# Substitutions at the interface between a minibinder and a DUF2087 protein

The target was a DUF2087 domain-containing protein from Micrococcales.

Target sequence: MSSSAPSEPADWRPLVAALANADTRRVFAEVELGRPLDEVGAGLSPSRRQRALDAATRAGLITIEEGTASIAVDRFTRALRNAPARPPRTGVDRFLDAEGRIDRYPSSAADRAELFRHIAGTVLAPGEVVDEARLGERLQRFGDDTAALRRHLVDSGLVGRTASGSSYSRTDAE

Starting binder sequence: PTIDEILENPELRERVVDVFNQILYEGKYAEAFGISQEDFFRMLEIFNRYMNTDDEEEKIRLLREAMEELEEVAGIPISALI

Computed backbone of the complex, before any changes:
Amino acid sequence: MSSSAPSEPADWRPLVAALANADTRRVFAEVELGRPLDEVGAGLSPSRRQRALDAATRAGLITIEEGTASIAVDRFTRALRNAPARPPRTGVDRFLDAEGRIDRYPSSAADRAELFRHIAGTVLAPGEVVDEARLGERLQRFGDDTAALRRHLVDSGLVGRTASGSSYSRTDAE
Amino acid sequence: PTIDEILENPELRERVVDVFNQILYEGKYAEAFGISQEDFFRMLEIFNRYMNTDDEEEKIRLLREAMEELEEVAGIPISALI
């Protein structure tokens, strides 16, 4: 029969993008205030009202069922739940030069862990297995002493070595 | 169809609007095309102006601008997306 939303991005970006439009923001506010659907957006032309309602529903700000509009509160909770546990690694840039190489070794354990997680995630995909030479090639973008970097990743528990010691994969691949 | 042909056909214009709604409000295509944050913001600004005007000539002009930006970002003609 009918299908409403086979793919549901839980990402926060569509929500914010929709609210960046004044007409859509007006629609959202009027729904929250409990206005009947036929009164929502009444100050807008029919065309602008239709576009604002479409944006609001597609982004997941509101739902409309049997002529009743309501705030899609669950959508906001899902966006928060699915947001990265930490923001993108903007903070690691403090330890990298303009070429992306390690410029300064972090002094705190928390900063070192964050840096090494960034490096591990950059050089190895989840589930990927590579040999030592390949891993060294990828690590070279961060510094010349790739053996030391590899050792740090292994000691940190972020990268695991096979029994032979010749291949590597991520141990934090969840 | 070319951009001019799309702009002359109301049904094709609606397909374009649908593509933008999917990109901006449903998170589609962005992962497939690797749309940068800057590209997303530029497209959002153009589409917001399109959404907020009642002037038919301006709507056509803005939709053309939006399609040209999307073709530049995606690297393929708009006809491949609709």
């Amino acid at each position: 029969m009918s299908s409403s939303a086979p793919s549901e991005p839980a990402d926060w970006r569509p929500l914010v993008a929709a609210l960046a439009n004044a007409d859509t923001r007006r629609v959202f506010a009027e729904v929250e205030l409990g206005r009947p659907l036929d009164e929502v957006g009444a100050g807008l032309s029919p065309s602008r009202r239709q576009r604002a309602l479409d944006a609001a529903t597609r982004a997941g700000l509101i739902t409309i069922e049997e002529g009743t509009a309501s705030i899609a509160v669950d959508r906001f909770t899902r966006a928060l739940r699915n947001a990265p546990a930490r923001p993108p690694r903007t903070g690691v840039d403090r330890f990298l030069d303009a070429e992306g190489r390690i410029d300064r070794y972090p002094s705190s354990a928390a900063d070192r862990a964050e840096l090494f997680r960034h490096i591990a995630g950059t050089v190895l995909a989840p589930g990927e297995v590579v040999d030592e030479a390949r891993l060294g090639e990828r690590l070279q973008r961060f510094g010349d002493d790739t053996a030391a970097l590899r050792r740090h990743l292994v000691d940190s528990g972020l990268v695991g070595r096979t029994a032979s010691g010749s291949s590597y994969s991520r141990t934090d691949a969840e | 169809p070319t951009i001019d042909e799309i702009l002359e056909n109301p049904e094709l214009r609606e397909r374009v609007v649908d593509v933008f709604n999917q990109i901006l409000y449903e998170g589609k295509y962005a992962e497939a095309f690797g749309i940068s944050q800057e590209d997303f913001f530029r497209m959002l600004e153009i589409f917001n102006r399109y959404m907020n005007t009642d002037d038919e000539e301006e709507k056509i002009r803005l939709l053309r601008e939006a399609m040209e930006e999307l073709e530049e970002v995606a690297g393929i003609p708009i006809s491949a997306l609709i």

All structures were computed, and each effect was judged by comparing predicted interfaces, with nothing measured experimentally.

## Binder helices 2 and 3 and their adjoining loops

Round 1 changed binder Tyr25 to Lys, Glu26 to Ala and Asn52 to Tyr. Tyr25 had rested against target Ala17, Ala18, Ala55, Arg58 and Ala59, Glu26 had formed a salt bridge with that arginine, and Asn52 had hydrogen-bonded to target Asn21. Predicted affinity was far lower than for the starting design, which remained the reference, the best design so far. The variant could not be placed reliably. Plausibly, lysine suited the alanine-rich surface poorly and brought positive charge toward Arg58 just as an acidic partner was removed.

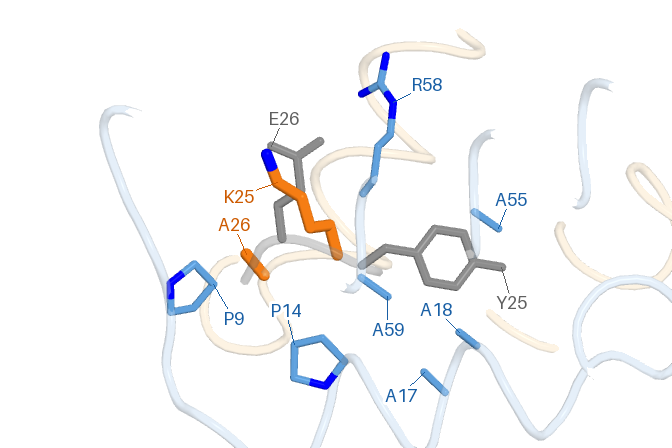
Tyr25 to Lys and Glu26 to Ala, overlaid on the earlier pose near target Ala17, Ala55 and Arg58, with old side chains gray, new ones orange and target residues blue. Throughout, dashed lines are the polar contacts of just the one model drawn; only those that persist from model to model count as bonds in the text.

In round 2, binder Asn21 went to Ser, Ser36 to Thr and Asn52 to Asp. The first had leaned on target Arg58, the second had no steady partner, and the third had bonded to target Asn21. The set was predicted to be tolerated, without gain, and was not kept. Ser21 and Asp52 preserved those contacts, although Asp52 lay near the like charge of target Asp23. Binder Asn48 lost its hydrogen bond to target Asn21, and binder Asp54 its salt bridge to target Arg48.

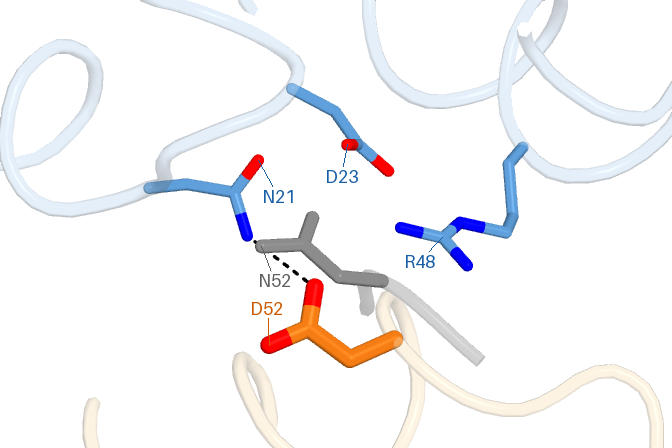
Asn52 to Asp, with target Asn21, Asp23 and Arg48.

Round 3 converted binder Asp18, Met51 and Asp54 to Glu. Asp18 had paired with target Arg58, Met51 had lain along target Arg51, and Asp54 had engaged target Ser45 and Arg48. These substitutions were predicted to impair binding. No dependable pose emerged, but the result suggested that negative charge alone did not satisfy these arginines, and that side-chain length or nonpolar packing also mattered.

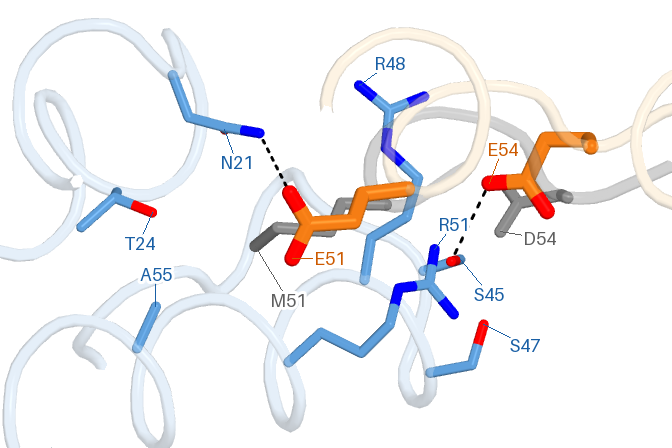
Met51 to Glu and Asp54 to Glu, with target Ser45, Arg48 and Arg51.

Round 4 combined binder Asn21 to Ser and Asn52 to Asp with Gln22 to Ala and Gln37 to Asp. The asparagines had met target Arg58 and Asn21 respectively, Gln22 had grazed Arg58, and Gln37 had made no lasting contact. Predicted affinity was higher, and this variant became the reference. Asp37, in helix 3, formed a salt bridge with target Arg13, while the two repeated substitutions behaved much as before. As they had brought no gain in round 2, the new bridge was the likeliest cause, though Ala22 could have contributed.

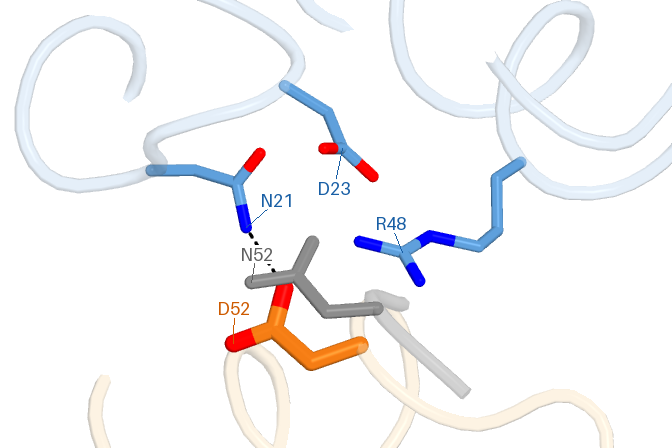
Asn52 to Asp, beside target Asn21, Asp23 and Arg48.

## The target surface from Pro9 to Ala17, and Arg58

Round 5 changed binder Ala30 to Met, Phe40 to Tyr and Asp52 to Thr. On the target, Ala30 had brushed Pro9, Phe40 had covered Arg13 and Ala17, and Asp52 had bonded to Asn21. The combination was predicted to be highly damaging. Without a credible pose, crowding by the larger side chains at 30 and 40 remained only a possibility.

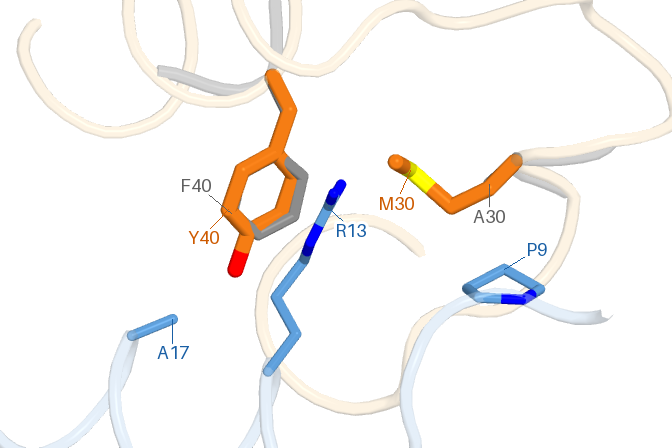
Phe40 to Tyr and Ala30 to Met, overlaid on the earlier pose near target Pro9, Arg13 and Ala17.

Round 6 took binder Asp18 to Met, Ser21 to Ala, Leu24 to Ala and Ala30 to Ile. The first two had contacted target Arg58, Leu24 had skimmed target Pro14 and Ala17, and Ala30 had just reached target Pro9. Much lower affinity was predicted, and the binder's position became uncertain. Removing a charge partner of Arg58 may have been costly, as may shrinking the leucine.

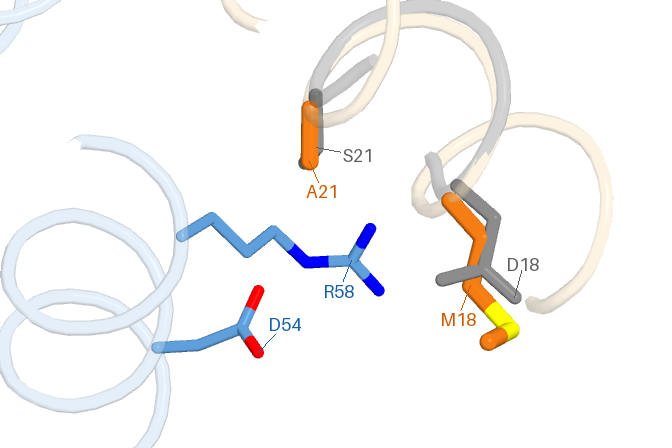
Ser21 to Ala and Asp18 to Met, overlaid on the earlier pose near target Asp54 and Arg58.

In round 7, binder Asp18 went to Lys, Glu31 to Tyr and Phe40 to Glu. Their target partners had been Arg58 for Asp18, Pro6 and Ser7 marginally for Glu31, and Arg13 and Ala17 for Phe40. This was predicted to impair binding severely. No trustworthy complex resulted, perhaps because lysine repelled Arg58 and glutamate could not replace an aromatic ring over Ala17.

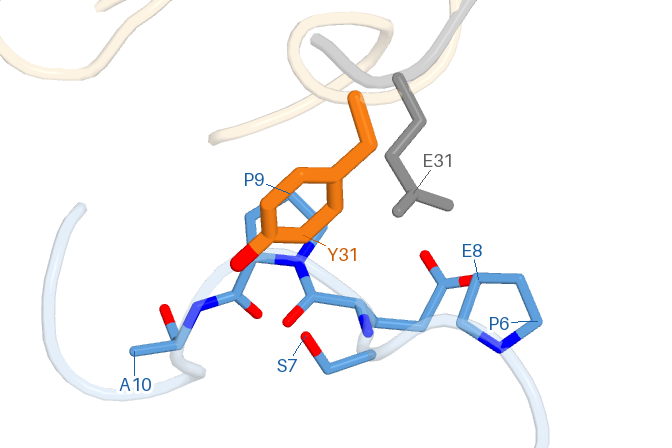
Glu31 to Tyr, overlaid on the earlier pose near target Pro6 through Ala10.

Round 8 changed binder Leu24 to Phe, Ala30 to Val, Phe40 to Met and Phe41 to Ala. Only Phe40 had sat firmly on the target, at Arg13 and Ala17. Leu24 and Ala30 had made glancing contacts, and Phe41 none that persisted. Predicted affinity fell sharply, leaving no reliable pose. Reshaping so many hydrophobic side chains may have disturbed the binder's own packing as well as the interface.

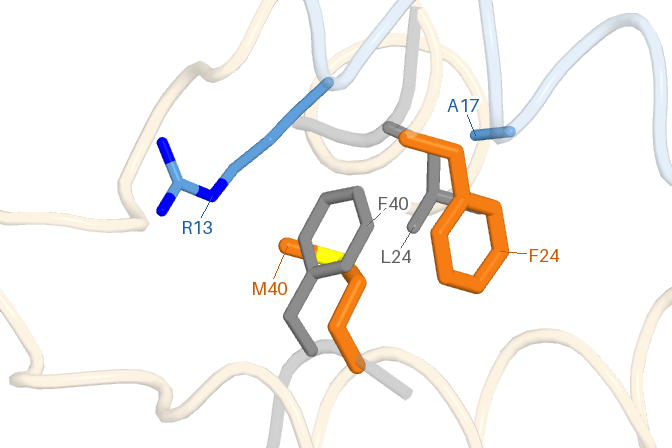
Leu24 to Phe and Phe40 to Met, with target Arg13 and Ala17.

Round 9 altered three acidic binder residues: Glu26 to Ala, Glu31 to Leu and Asp52 to Glu. On the target, they had respectively bridged to Arg58, grazed Pro6 and Ser7, and bonded to Asn21. The set was predicted to be very damaging, and new contacts could not be assigned. Its overlap with round 1 pointed to the lost Glu26 salt bridge, although neither round isolated that substitution.

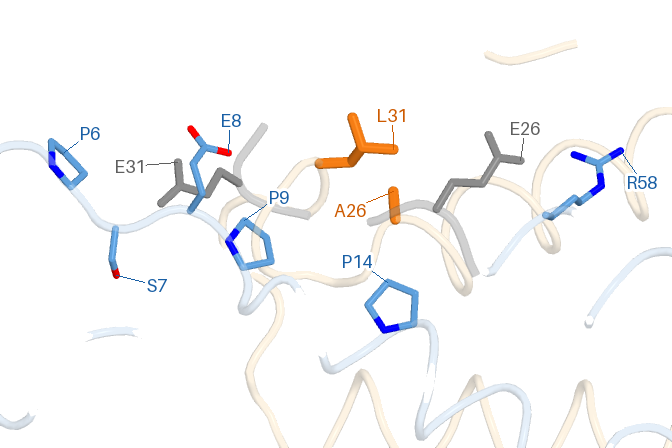
Glu26 to Ala and Glu31 to Leu, overlaid on the earlier pose near target Pro6, Ser7 and Arg58.

## Target Arg51 and the alanine patch

Round 10 took binder Lys59 to Glu, Leu62 to Ala and Ala80 to Gln. Lys59, in helix 4, had stood near target Arg51, and the others had no steady target contact. The substitutions were predicted to improve binding and were carried into a new reference. Glu59 formed a salt bridge with Arg51, and binder Asn48, Tyr50 and Asp54 regained polar contacts with target Asn21, Arg51 and Arg48 respectively. Turning repulsion into attraction probably steadied this region, though Glu59 was not tested alone.

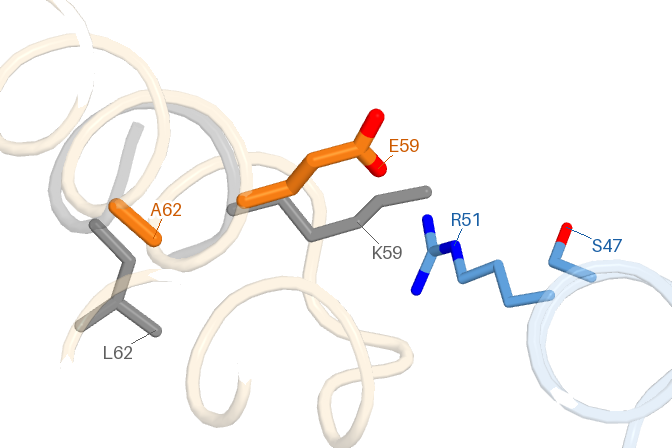
Lys59 to Glu and Leu62 to Ala, with target Ser47 and Arg51.

In round 11, binder Tyr25 went to Trp, Phe40 to Trp and Asp52 to Tyr. On the target, Tyr25 had covered the alanine patch and Arg58, Phe40 had met Arg13 and Ala17, and Asp52 had bonded to Asn21. Predicted affinity was about the same, so the reference stood. Both tryptophans kept the earlier packing, and Trp25 added a backbone hydrogen bond with target Ala59. Tyr52 lay across target Asn21 to Asp23, bonding to the Ala22 backbone. These gains may have been offset as binder Met51 left target Asn21 and binder Asp54 lost its salt bridge.

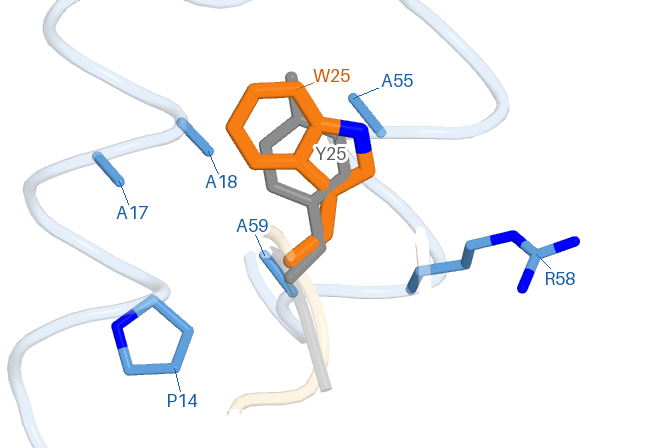
Tyr25 to Trp, with target Ala17, Ala18, Ala55, Arg58 and Ala59.

Round 12 changed binder Asp18 to Ala, Leu24 to Lys, Tyr25 to Leu and Glu31 to Gln. Asp18 had paired with target Arg58 and Tyr25 had spanned the alanine patch, while Leu24 had lightly met target Pro14 and Ala17, and Glu31 target Glu8. Together they were predicted to impair binding greatly, and no convincing pose was found. Leucine may have been too small to replace a broad ring, with the missing acid at 18 adding to the cost.

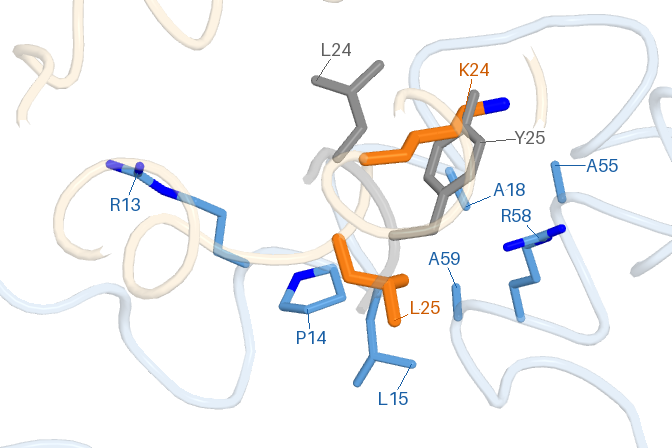
Tyr25 to Leu and Leu24 to Lys, overlaid on the earlier pose near target Pro14, Ala18, Ala55 and Arg58.

## The binder loops and neighboring helices

Round 13 converted binder Ser21 to Pro, Ala30 to Ser and Thr53 to Ile. Ser21 had rested on target Arg58, Ala30 had brushed target Pro9, and Thr53 had made a backbone hydrogen bond to target Arg51. Predicted affinity was far lower. Pro21 and Ile53 kept those contacts and binder Met51 gained a backbone bond to Arg51, but Ser30 had no steady partner. Binder Glu26 and Phe40 lost their packing against target Arg58 and Ala17 respectively, and binder Asn48 its bond to target Asn21. Proline, lacking a backbone amide hydrogen, may have distorted helix 2 and shifted the interface.

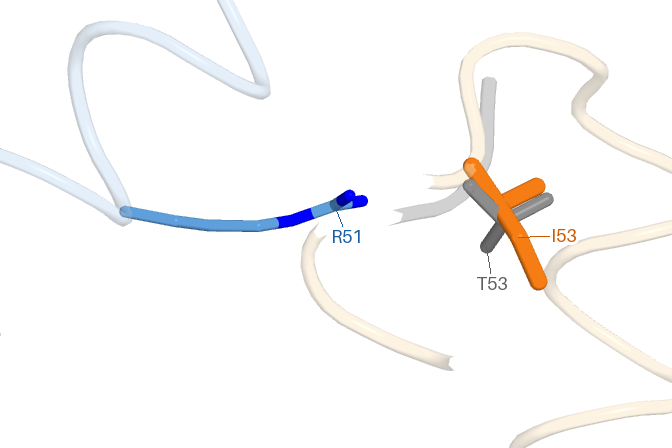
Thr53 to Ile, with target Arg51.

In round 14, binder Glu26 went to Pro, Asp37 to Ala and Met51 to Arg. The two acids had bridged to target Arg58 and Arg13, and Met51 had lain against target Asn21 and Arg51. The set was predicted to be severely damaging, and the pose was unresolved. Likely causes included two lost salt bridges, a proline within a helix and a positive charge beside Arg51.

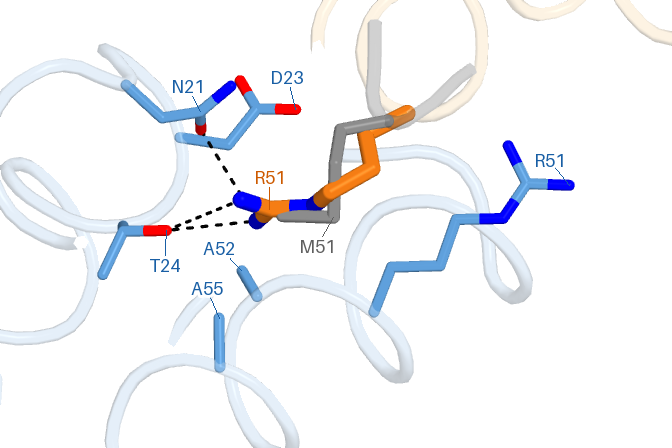
Met51 to Arg, with target Asn21, Asp23 and Arg51.

Round 15 took binder Glu14 to Gln, Ala30 to Val and Ala66 to Val. Ala30 had just reached target Pro9, while the others had no persistent target contact. The combination was predicted to be advantageous and became the reference. Val30 now packed against Pro9, a nonpolar contact that plausibly explained the gain, though the other substitutions could have acted indirectly. The loss in round 8, which also included Val30, therefore probably arose from the accompanying changes.

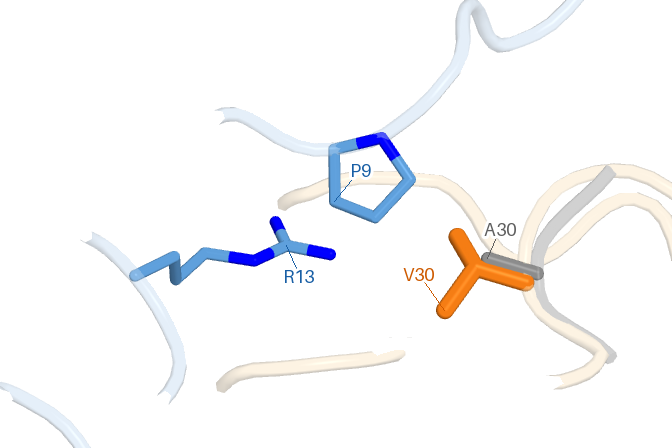
Ala30 to Val, with target Pro9 and Arg13.

Round 16 changed binder Asp18 to Glu, Phe40 to Tyr and Met51 to Asn. On the target, Asp18 had paired with Arg58, Phe40 had covered Arg13 and Ala17, and Met51 had met Asn21 and Arg51. Lower affinity was predicted. Tyr40 retained the packing, but Glu18 lost the salt bridge and Asn51 made only faint contacts. Binder Tyr25, Asn48 and Asp54 also lost interactions with target Ala17, Ala20 and Arg48 respectively. As in round 3, the changes at 18 and 51 were plausible causes.

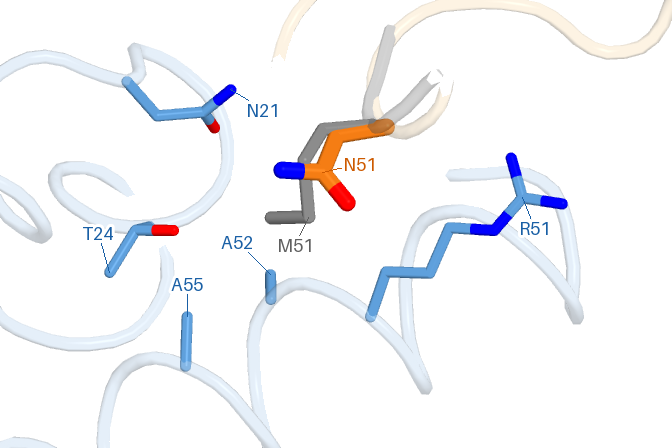
Met51 to Asn, with target Asn21, Thr24 and Arg51.

## The interface as a whole

The best design came from round 15 and carried the substitutions of rounds 4, 10 and 15. Its interface was modelled with confidence, and its predicted affinity was far higher than that of the starting binder.

Final binder sequence: PTIDEILENPELRQRVVDVFSAILYEGKYVEAFGISDEDFFRMLEIFNRYMDTDDEEEEIRALREVMEELEEVAGIPISQLI

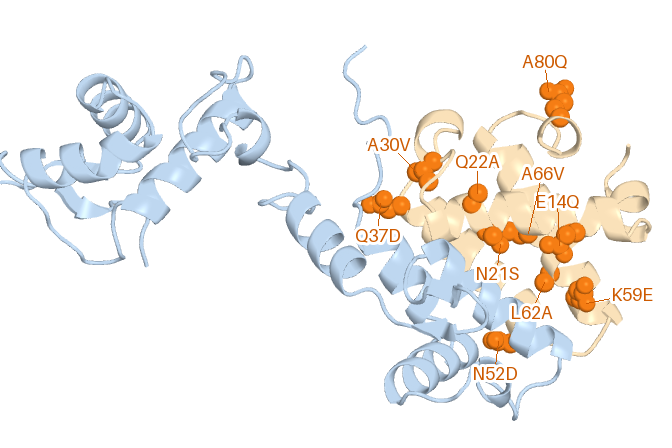
The final complex, with the target pale blue, the binder pale orange and side chains that differ from the start as orange spheres.

The predictions favored a binder that covered the target's nonpolar surface and met its arginines with acids. That meant a broad aromatic ring at binder position 25 (Tyr or Trp) over the alanine patch, Phe or Trp at 40 and Leu44 over target Ala17, Val30 against target Pro9, and Met51 along target Arg51. Binder Asp18 and Glu26 paired with target Arg58, Asp37 with target Arg13, Asp54 with target Arg48, and Glu59 with target Arg51. Binder Asn48, Tyr50 and Thr53 added hydrogen bonds, and position 52 appeared permissive, accommodating Asn, Asp or Tyr.

The predictions disfavored variants that placed positive charge near the arginines, removed their acidic partners, lengthened binder Asp18, replaced Met51 with a polar or charged residue, lost the ring at 25 or 40, or put proline in helix 2. Because every round combined substitutions, these preferences remained inferences for any single position.